# Fitting a minibinder to a thioesterase surface

The binding site on this thioesterase superfamily protein from Eubacteriales mixes hydrophobic side chains with serines and positively charged residues across its strands and loops. A binder must displace water from this surface while compensating any polar groups it covers. The candidate is a helical minibinder of 87 residues. None of its versions has been made or assayed, and all structures and binding effects are predictions.

Target sequence: MIEPYERKTNYYETDQMAIIHHSNYVRYLEEARLYYMEQFGLPYRYVEEQGILIPVLGVSVEYKKSIVYGDTIVVQQWIDSFSPVKFSMCYEIRNKETGELHATATSKHCFVDKNLSPIRLRKGYPQIYEKFKSAAEQDREALDRRKKEQ

Starting binder sequence: GAKLRRYVRVLKRYVRRLQANLHLLTPRRQAKLERLKAEFERLNGNGKLTNRQARELIIELMSLVVIVEDKQDGIEDPGFNDDKKDQ

The predicted pose of the binder on its target:
């Protein structure tokens, strides 16, 4: 798996009690996903320059323990499913210092052009497709190893 | 404006594609298509459809379109396709 995405919490992300407002968790997922794509050679800026948009079709977050301002979080993430037209991600948000699980999440995505028409990645952008496919296969192999070691 | 007219054309194309392939959708997903189609027609017919609403409808319909695209290619993806959880 790719190294977890790491970030410190920001004051403007809190409610009045220094607890991170739940709406920010979705933004953390977006930050982590952009970092993830950079790690397998597809910075989101480059992908957009090729005419590919990656809209979010759905997000699910399960909140476990509150994140408090001043905490540093790490986001472990992986591709859960992948095809030439869509993919999904899984995420685990943990406290860097304590290892405590703050949330689990999933997201679903597709590939579209600027007119929001579907892109078939394999045919239209084969090198980008192969990088996504390679990342998905690497994640699958890493997850299989984790299961065997349990 | 011009952008909205383009979104309306995309919406009509997606609805037509999905209706032509109803057999590839579960009954729950067929019901989702019918709700989205009805909402699109209501907003568009009343002249109240905004760019934001059109984009949101397109995104919702796209969740069904990608399922049809994969099934037409012989790709099954139970993790992305939540039929087991929703039945």
């Amino acid at each position: 798996m790719i190294e977890p995405y790491e970030r410190k919490t920001n004051y403007y992300e809190t409610d009045q009690m220094a607890i991170i407002h739940h709406s920010n968790y979705v933004r953390y997922l977006e930050e982590a996903r952009l970092y993830y794509m950079e790690q397998f050679g597809l910075p989101y800026r480059y992908v957009e320059e090729q005419g590919i948009l990656i809209p979010v079709l759905g997000v699910s977050v399960e909140y476990k323990k509150s994140i408090v301002y001043g905490d540093t979080i790490v986001v472990q993430q992986w591709i859960d499913s992948f095809s030439p037209v869509k993919f999904s991600m899984c995420y685990e948000i943990r406290n860097k210092e304590t290892g405590e699980l703050h949330a689990t999440a999933t997201s679903k995505h597709c590939f579209v052009d600027k007119n929001l028409s579907p892109i078939r990645l394999r045919k239209g952008y084969p090198q980008i497709y192969e990088k996504f496919k390679s990342a998905a296969e690497q994640d699958r192999e890493a997850l299989d190893r984790r299961k065997k070691e349990q | 404006g011009a952008k909205l007219r383009r979104y309306v054309r995309v919406l009509k194309r997606y609805v037509r594609r999905l209706q032509a392939n109803l057999h590839l959708l579960t009954p729950r997903r067929q019901a989702k298509l019918e709700r989205l189609k009805a909402e699109f027609e209501r907003l568009n017919g009343n002249g109240k459809l905004t760019n934001r609403q059109a984009r949101e409808l397109i995104i919702e319909l796209m969740s069904l379109v990608v399922i049809v695209e994969d099934k037409q290619d012989g790709i099954e993806d139970p993790g992305f396709n939540d039929d087991k959880k929703d039945q």

Each design is compared with the parent sequence, the best so far. Residues belong to the binder unless marked as the target's.

## V66Q

What happens when V66 in helix 3 becomes glutamine? Computed binding falls steeply. Valine rests against the target's K86 and C110, whereas the variant cannot be placed reliably. A longer, polar side chain probably suits this snug spot poorly.

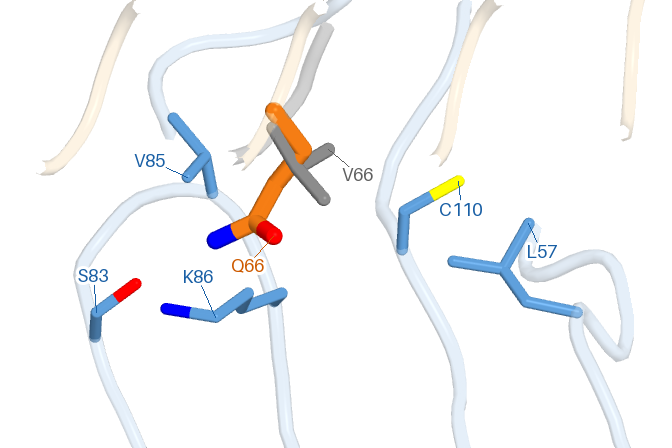
V66Q laid onto the parent's pose, with the old side chain gray, the new one orange and target L57, S83, V85, K86 and C110 blue. Throughout, dashed lines are the polar contacts of just the one model drawn; the text follows the consensus of the predictions, so the two can differ.

## D70Y

Can tyrosine stand in for D70 in helix 3? Computed binding stays about level, and aspartate is retained. A hydrogen bond to target S83 and a salt bridge to target K86 give way to contact with target V85. The binder also shifts, letting R13 bond to the backbone of target N115, which may help offset the losses.

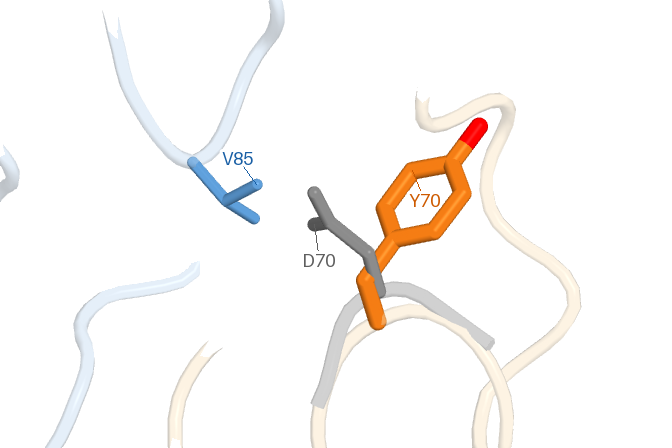
D70Y beside target V85, with the old binder laid onto the new pose.

## M62R and I75D

How does the binder fare with arginine at 62 in helix 3 and aspartate at 75 in the following loop? Computed binding drops sharply, and no dependable pose emerges. In the parent sequence, M62 lies against target L57, C110, V112 and L116, and I75 against target S83 and P84. Burying charge there is probably costly, though neither change is tested alone.

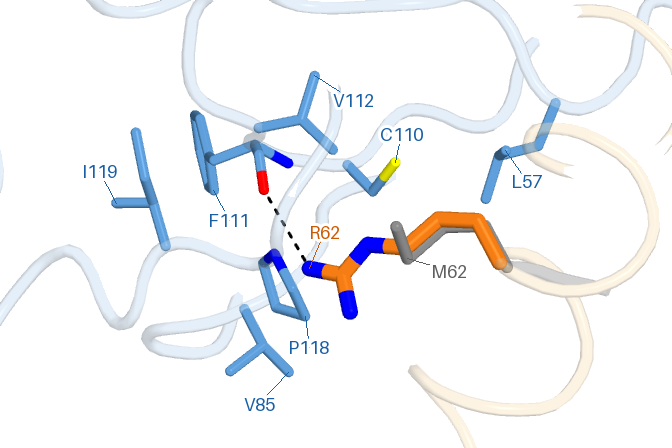
M62R among target L57, C110, V112 and P118.

## E69M

What does methionine do in place of E69 in helix 3? Computed binding goes up greatly, and this design becomes the parent sequence. Glutamate touches target V85 and forms a salt bridge with target R120. Methionine gives up the charge pair and lies along target V85, P118 and R120, while Q72 gains a hydrogen bond to that arginine. A flexible, nonpolar chain seems to suit this ledge, which includes the arginine's hydrocarbon stem.

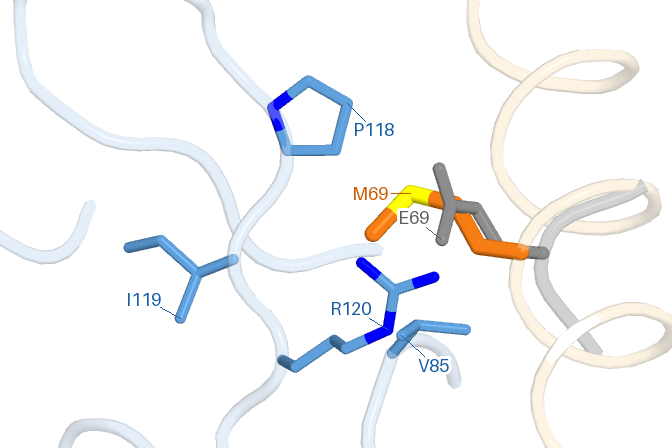
E69M with target V85, P118, I119 and R120.

## R6F

And if R6 in helix 1 becomes phenylalanine? Computed binding rises, so F6 is carried forward. Arginine's hydrogen bond to the backbone of target K114 is exchanged for ring contact with target N115 and L116. Covering this loop plausibly pays more than a hydrogen bond that competes with water. Elsewhere, D77 regains a salt bridge to target K86 that was lost with E69M.

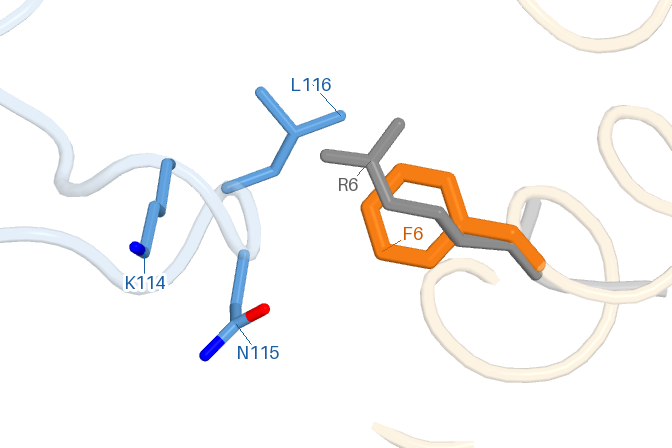
R6F with target K114, N115 and L116.

## F6Q and D77Y

What follows from glutamine at 6 together with tyrosine at loop position 77? The pair lowers computed binding. Q6 only grazes target K114 and N115, and Y77 has no lasting contact to replace aspartate's bonds to target S81 and K86. Nearby, F80 loses its hold on target L57, K86 and F87. Either change could be responsible.

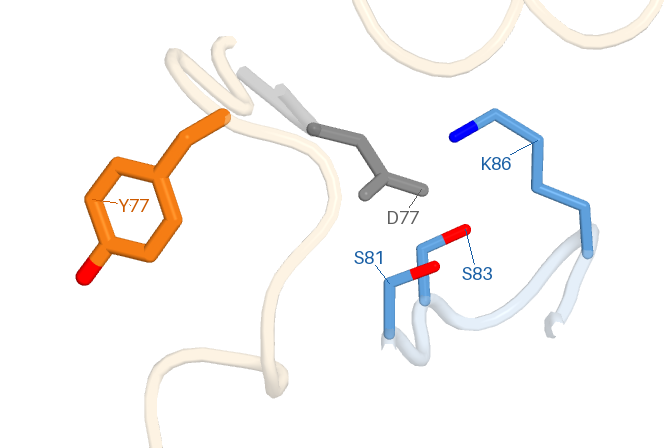
D77Y with target S81, S83 and K86.

## F6N and M69W

Suppose F6 becomes asparagine and M69 tryptophan: what then? Computed binding goes far down. N6 makes no stable contact, while W69 meets the same target residues as methionine. Helix 1 also loses the contact of V10 with target L116 and the bonds of R13 to target N115 and S117. This suggests a loosened helix 1, although tryptophan's bulk may contribute.

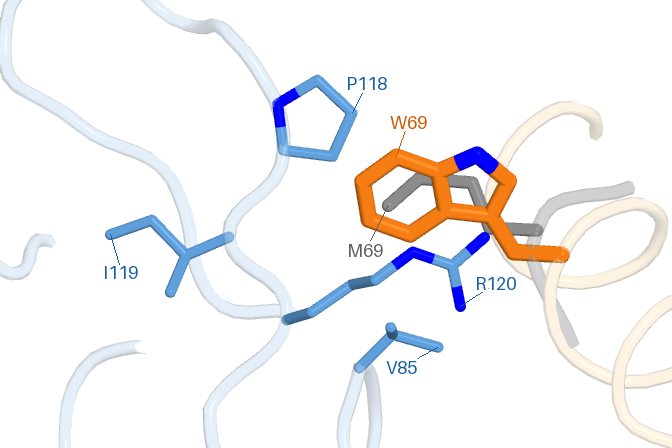
M69W with target V85, P118, I119 and R120.

## S63T and K85D

Do threonine at 63 in helix 3 and aspartate at 85 in the tail make a difference? Computed binding goes up, and both join the parent sequence. Their own contacts do not explain why: residue 63 still only brushes target L57, and residue 85 still has no settled partner.

Elsewhere, V66 reaches target P118 and the backbone of P78 bonds to target K86, while D77 loses its salt bridge. A more negative tail might suit this lysine-rich site, but neither change can be credited separately.

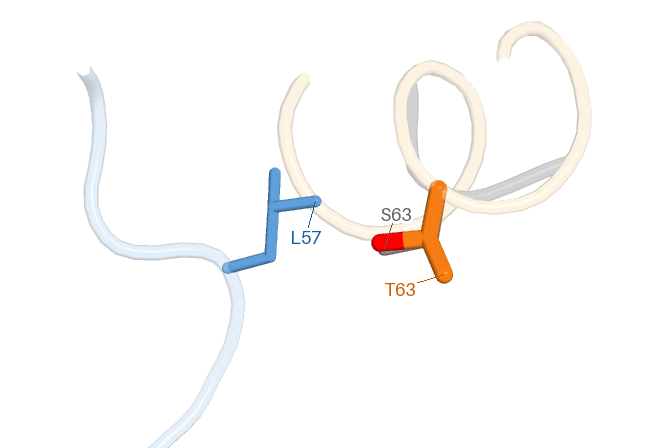
S63T beside target L57.

## V66T

How does threonine compare with the similarly shaped V66? Computed binding declines. Threonine keeps contact with target C110 but loses target K86 and P118. Since a hydroxyl replaces a methyl with little difference in size, polarity is the likely cause, in keeping with V66Q.

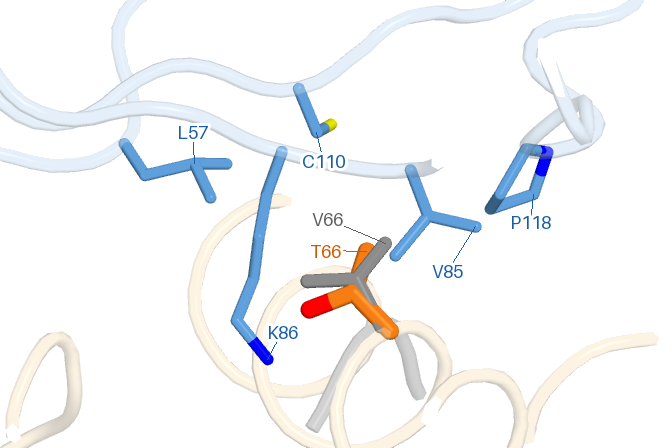
V66T among target L57, V85, K86, C110 and P118.

## V10L and Q72D

What comes of leucine at 10 in helix 1 with aspartate at 72 in helix 3? Together they bring computed binding down. Residue 10 still meets target L116, and residue 72 remains at the fringe of target R120. However, R13 loses its bond to target N115, and I58 leaves target L116. The larger leucine may displace its neighbours, though D72 could also matter.

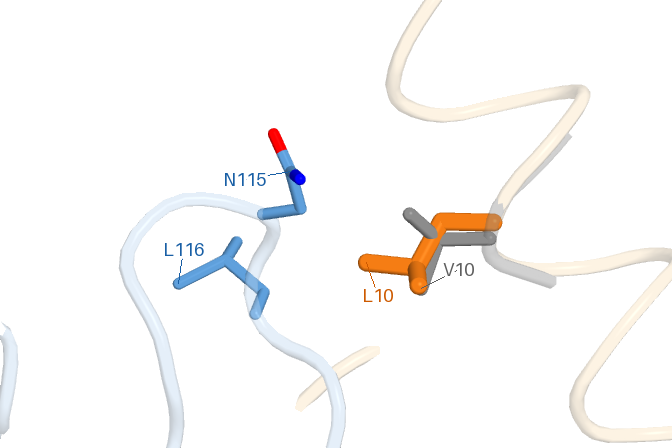
V10L with target N115 and L116.

## M62L

Is leucine interchangeable with M62? Computed binding hardly moves, and methionine stays. Leucine still covers target L57, C110 and V112, though it misses target P55. This patch appears to accept either medium-sized hydrophobic side chain.

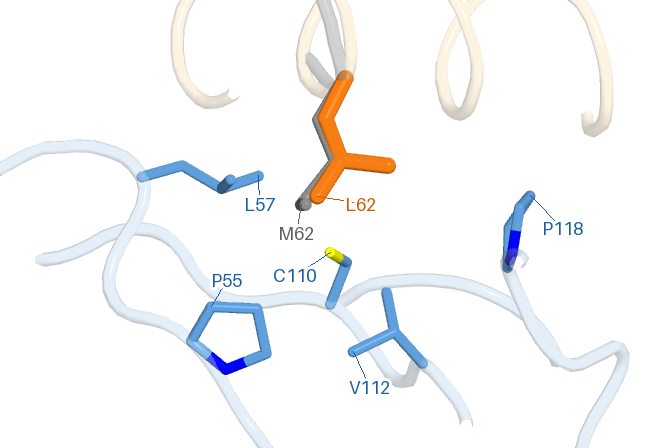
M62L among target P55, L57, C110, V112 and P118.

## R13Y and Q72D

What if tyrosine at 13 in helix 1 accompanies Q72D? The result is a large fall in computed binding. Tyrosine keeps a hydrogen bond to target S117 but loses arginine's bond to the backbone of target N115, and D72 remains marginal. The binder shifts, and F80 parts from target L57 and K108. Q72D never appears alone, so its share is unknown.

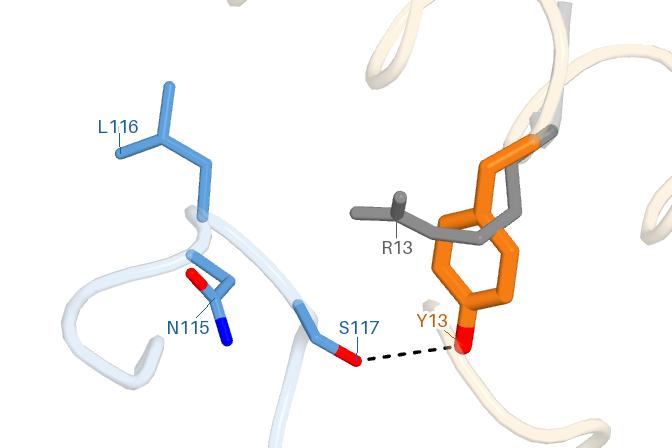
R13Y with target N115, L116 and S117.

## D70N

How does the neutral amide asparagine serve at 70? Computed binding goes down. N70 keeps the hydrogen bond to target S83 and touches target V85 and K86, but the salt bridge disappears, as does the P78 backbone bond to that lysine. Charge seems useful for a small polar residue here. Tyrosine earlier sheds it without evident cost, perhaps because its ring and the shifted pose compensate.

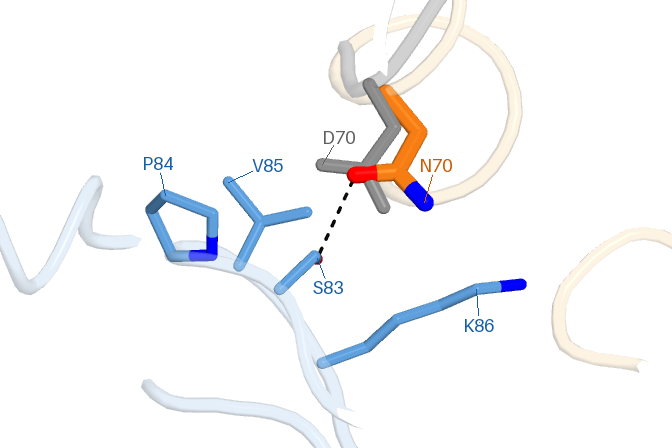
D70N with target S83, P84, V85 and K86.

## I59F and M69W

What is the effect of aromatic rings at 59 and 69 in helix 3? Computed binding plunges. F59 meets target P55 instead of L57. W69 gains a backbone hydrogen bond to target R120 but loses target V85. The rings may be too bulky to seat the helix well, but although both designs containing W69 fare badly, neither isolates it.

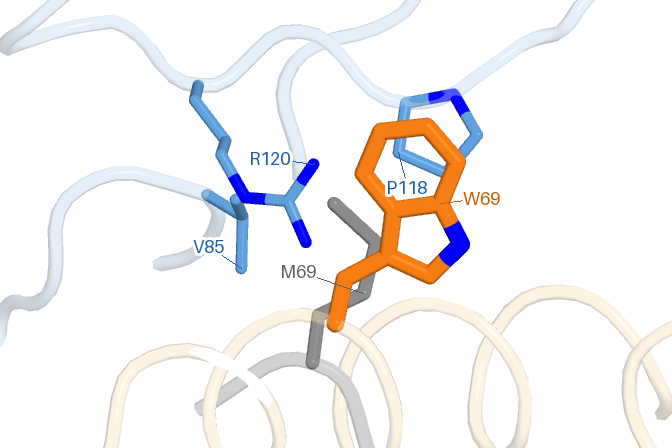
M69W with target V85, P118 and R120.

## F6I and D73S

Where do isoleucine at 6 and serine at 73 in helix 3 lead? They send computed binding down a long way. Although hydrophobic, I6 does not maintain the ring's contacts with target N115 and L116. S73 offers target R120 a hydrogen bond in place of a salt bridge. Shorter reach, lost charge or both could account for the drop.

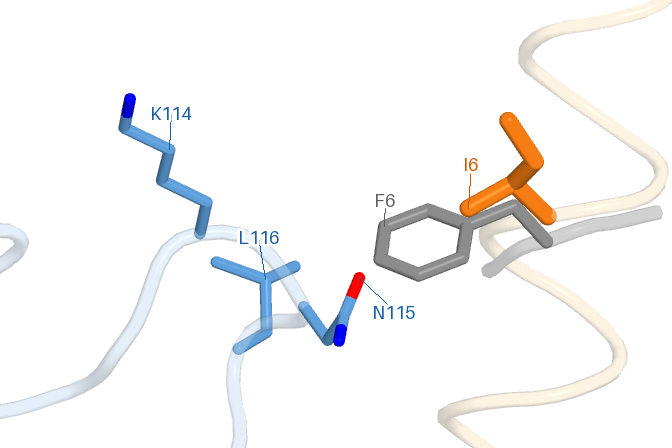
F6I with target K114, N115 and L116.

## Y14I

Can isoleucine replace Y14 in helix 1? Computed binding decreases. Tyrosine donates a hydrogen bond to the backbone of target L116, while isoleucine, shorter and without a hydroxyl, finds no consistent partner. I58 and M62 also lose some contacts, suggesting that tyrosine helps align both helices on the target.

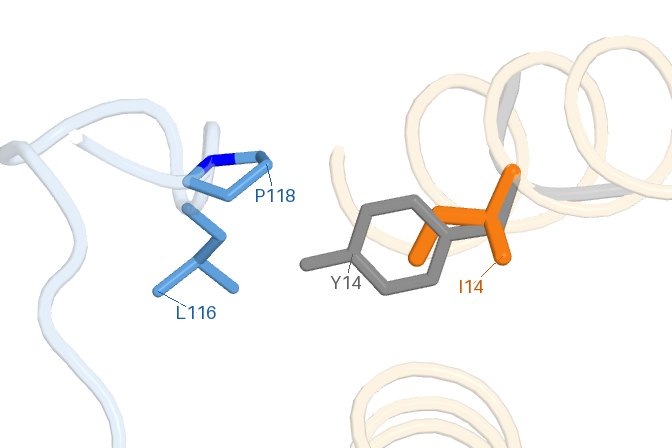
Y14I with target L116 and P118.

## V65L

What does lengthening V65 in helix 3 to leucine do? Computed binding is essentially unchanged, so valine remains. Leucine settles against target P118, which valine only skims. The added contact may be too peripheral to matter.

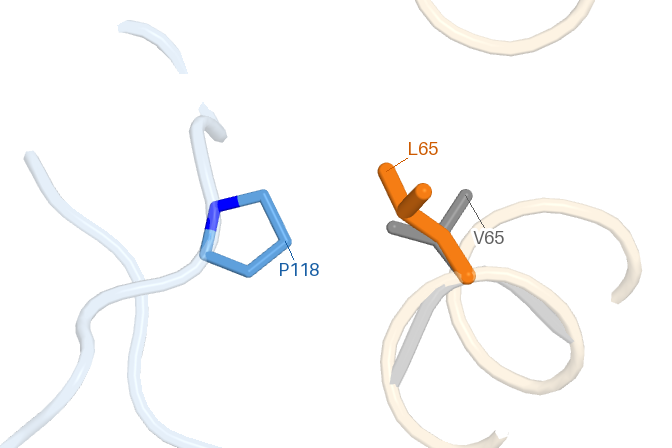
V65L beside target P118.

## What this target wants

The best design carries R6F, S63T, E69M and K85D, and its computed binding is far above that of the start.

Final binder sequence: GAKLRFYVRVLKRYVRRLQANLHLLTPRRQAKLERLKAEFERLNGNGKLTNRQARELIIELMTLVVIVMDKQDGIEDPGFNDDKDDQ

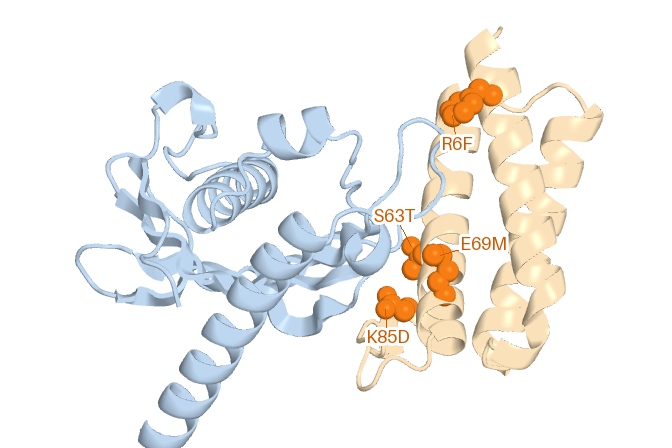
The final complex, with the target pale blue, the binder pale orange and the side chains that differ from the start as orange spheres.

The predictions favor a nonpolar face on helix 3: isoleucine at 59 against target L57, methionine or leucine at 62 over target L57, C110 and V112, valine at 66, and methionine at 69 across target V85, P118 and R120. On helix 1, they favor phenylalanine at 6 over target N115 and L116, with R13 and Y14 hydrogen-bonding to the same loop.

Around this core, the modelled interface pairs D70, D73 and D82 with target K86, R120 and K108 respectively, while F80 lies across the target's strands. Charge pairing depends on position, since methionine does much better than glutamate at 69.

Single changes argue against polar residues at 66, asparagine at 70 and isoleucine at 14. With less certainty, paired changes argue against charge at 62 or 75, large rings at 59 or 69, tyrosine at 13 and smaller side chains at 6.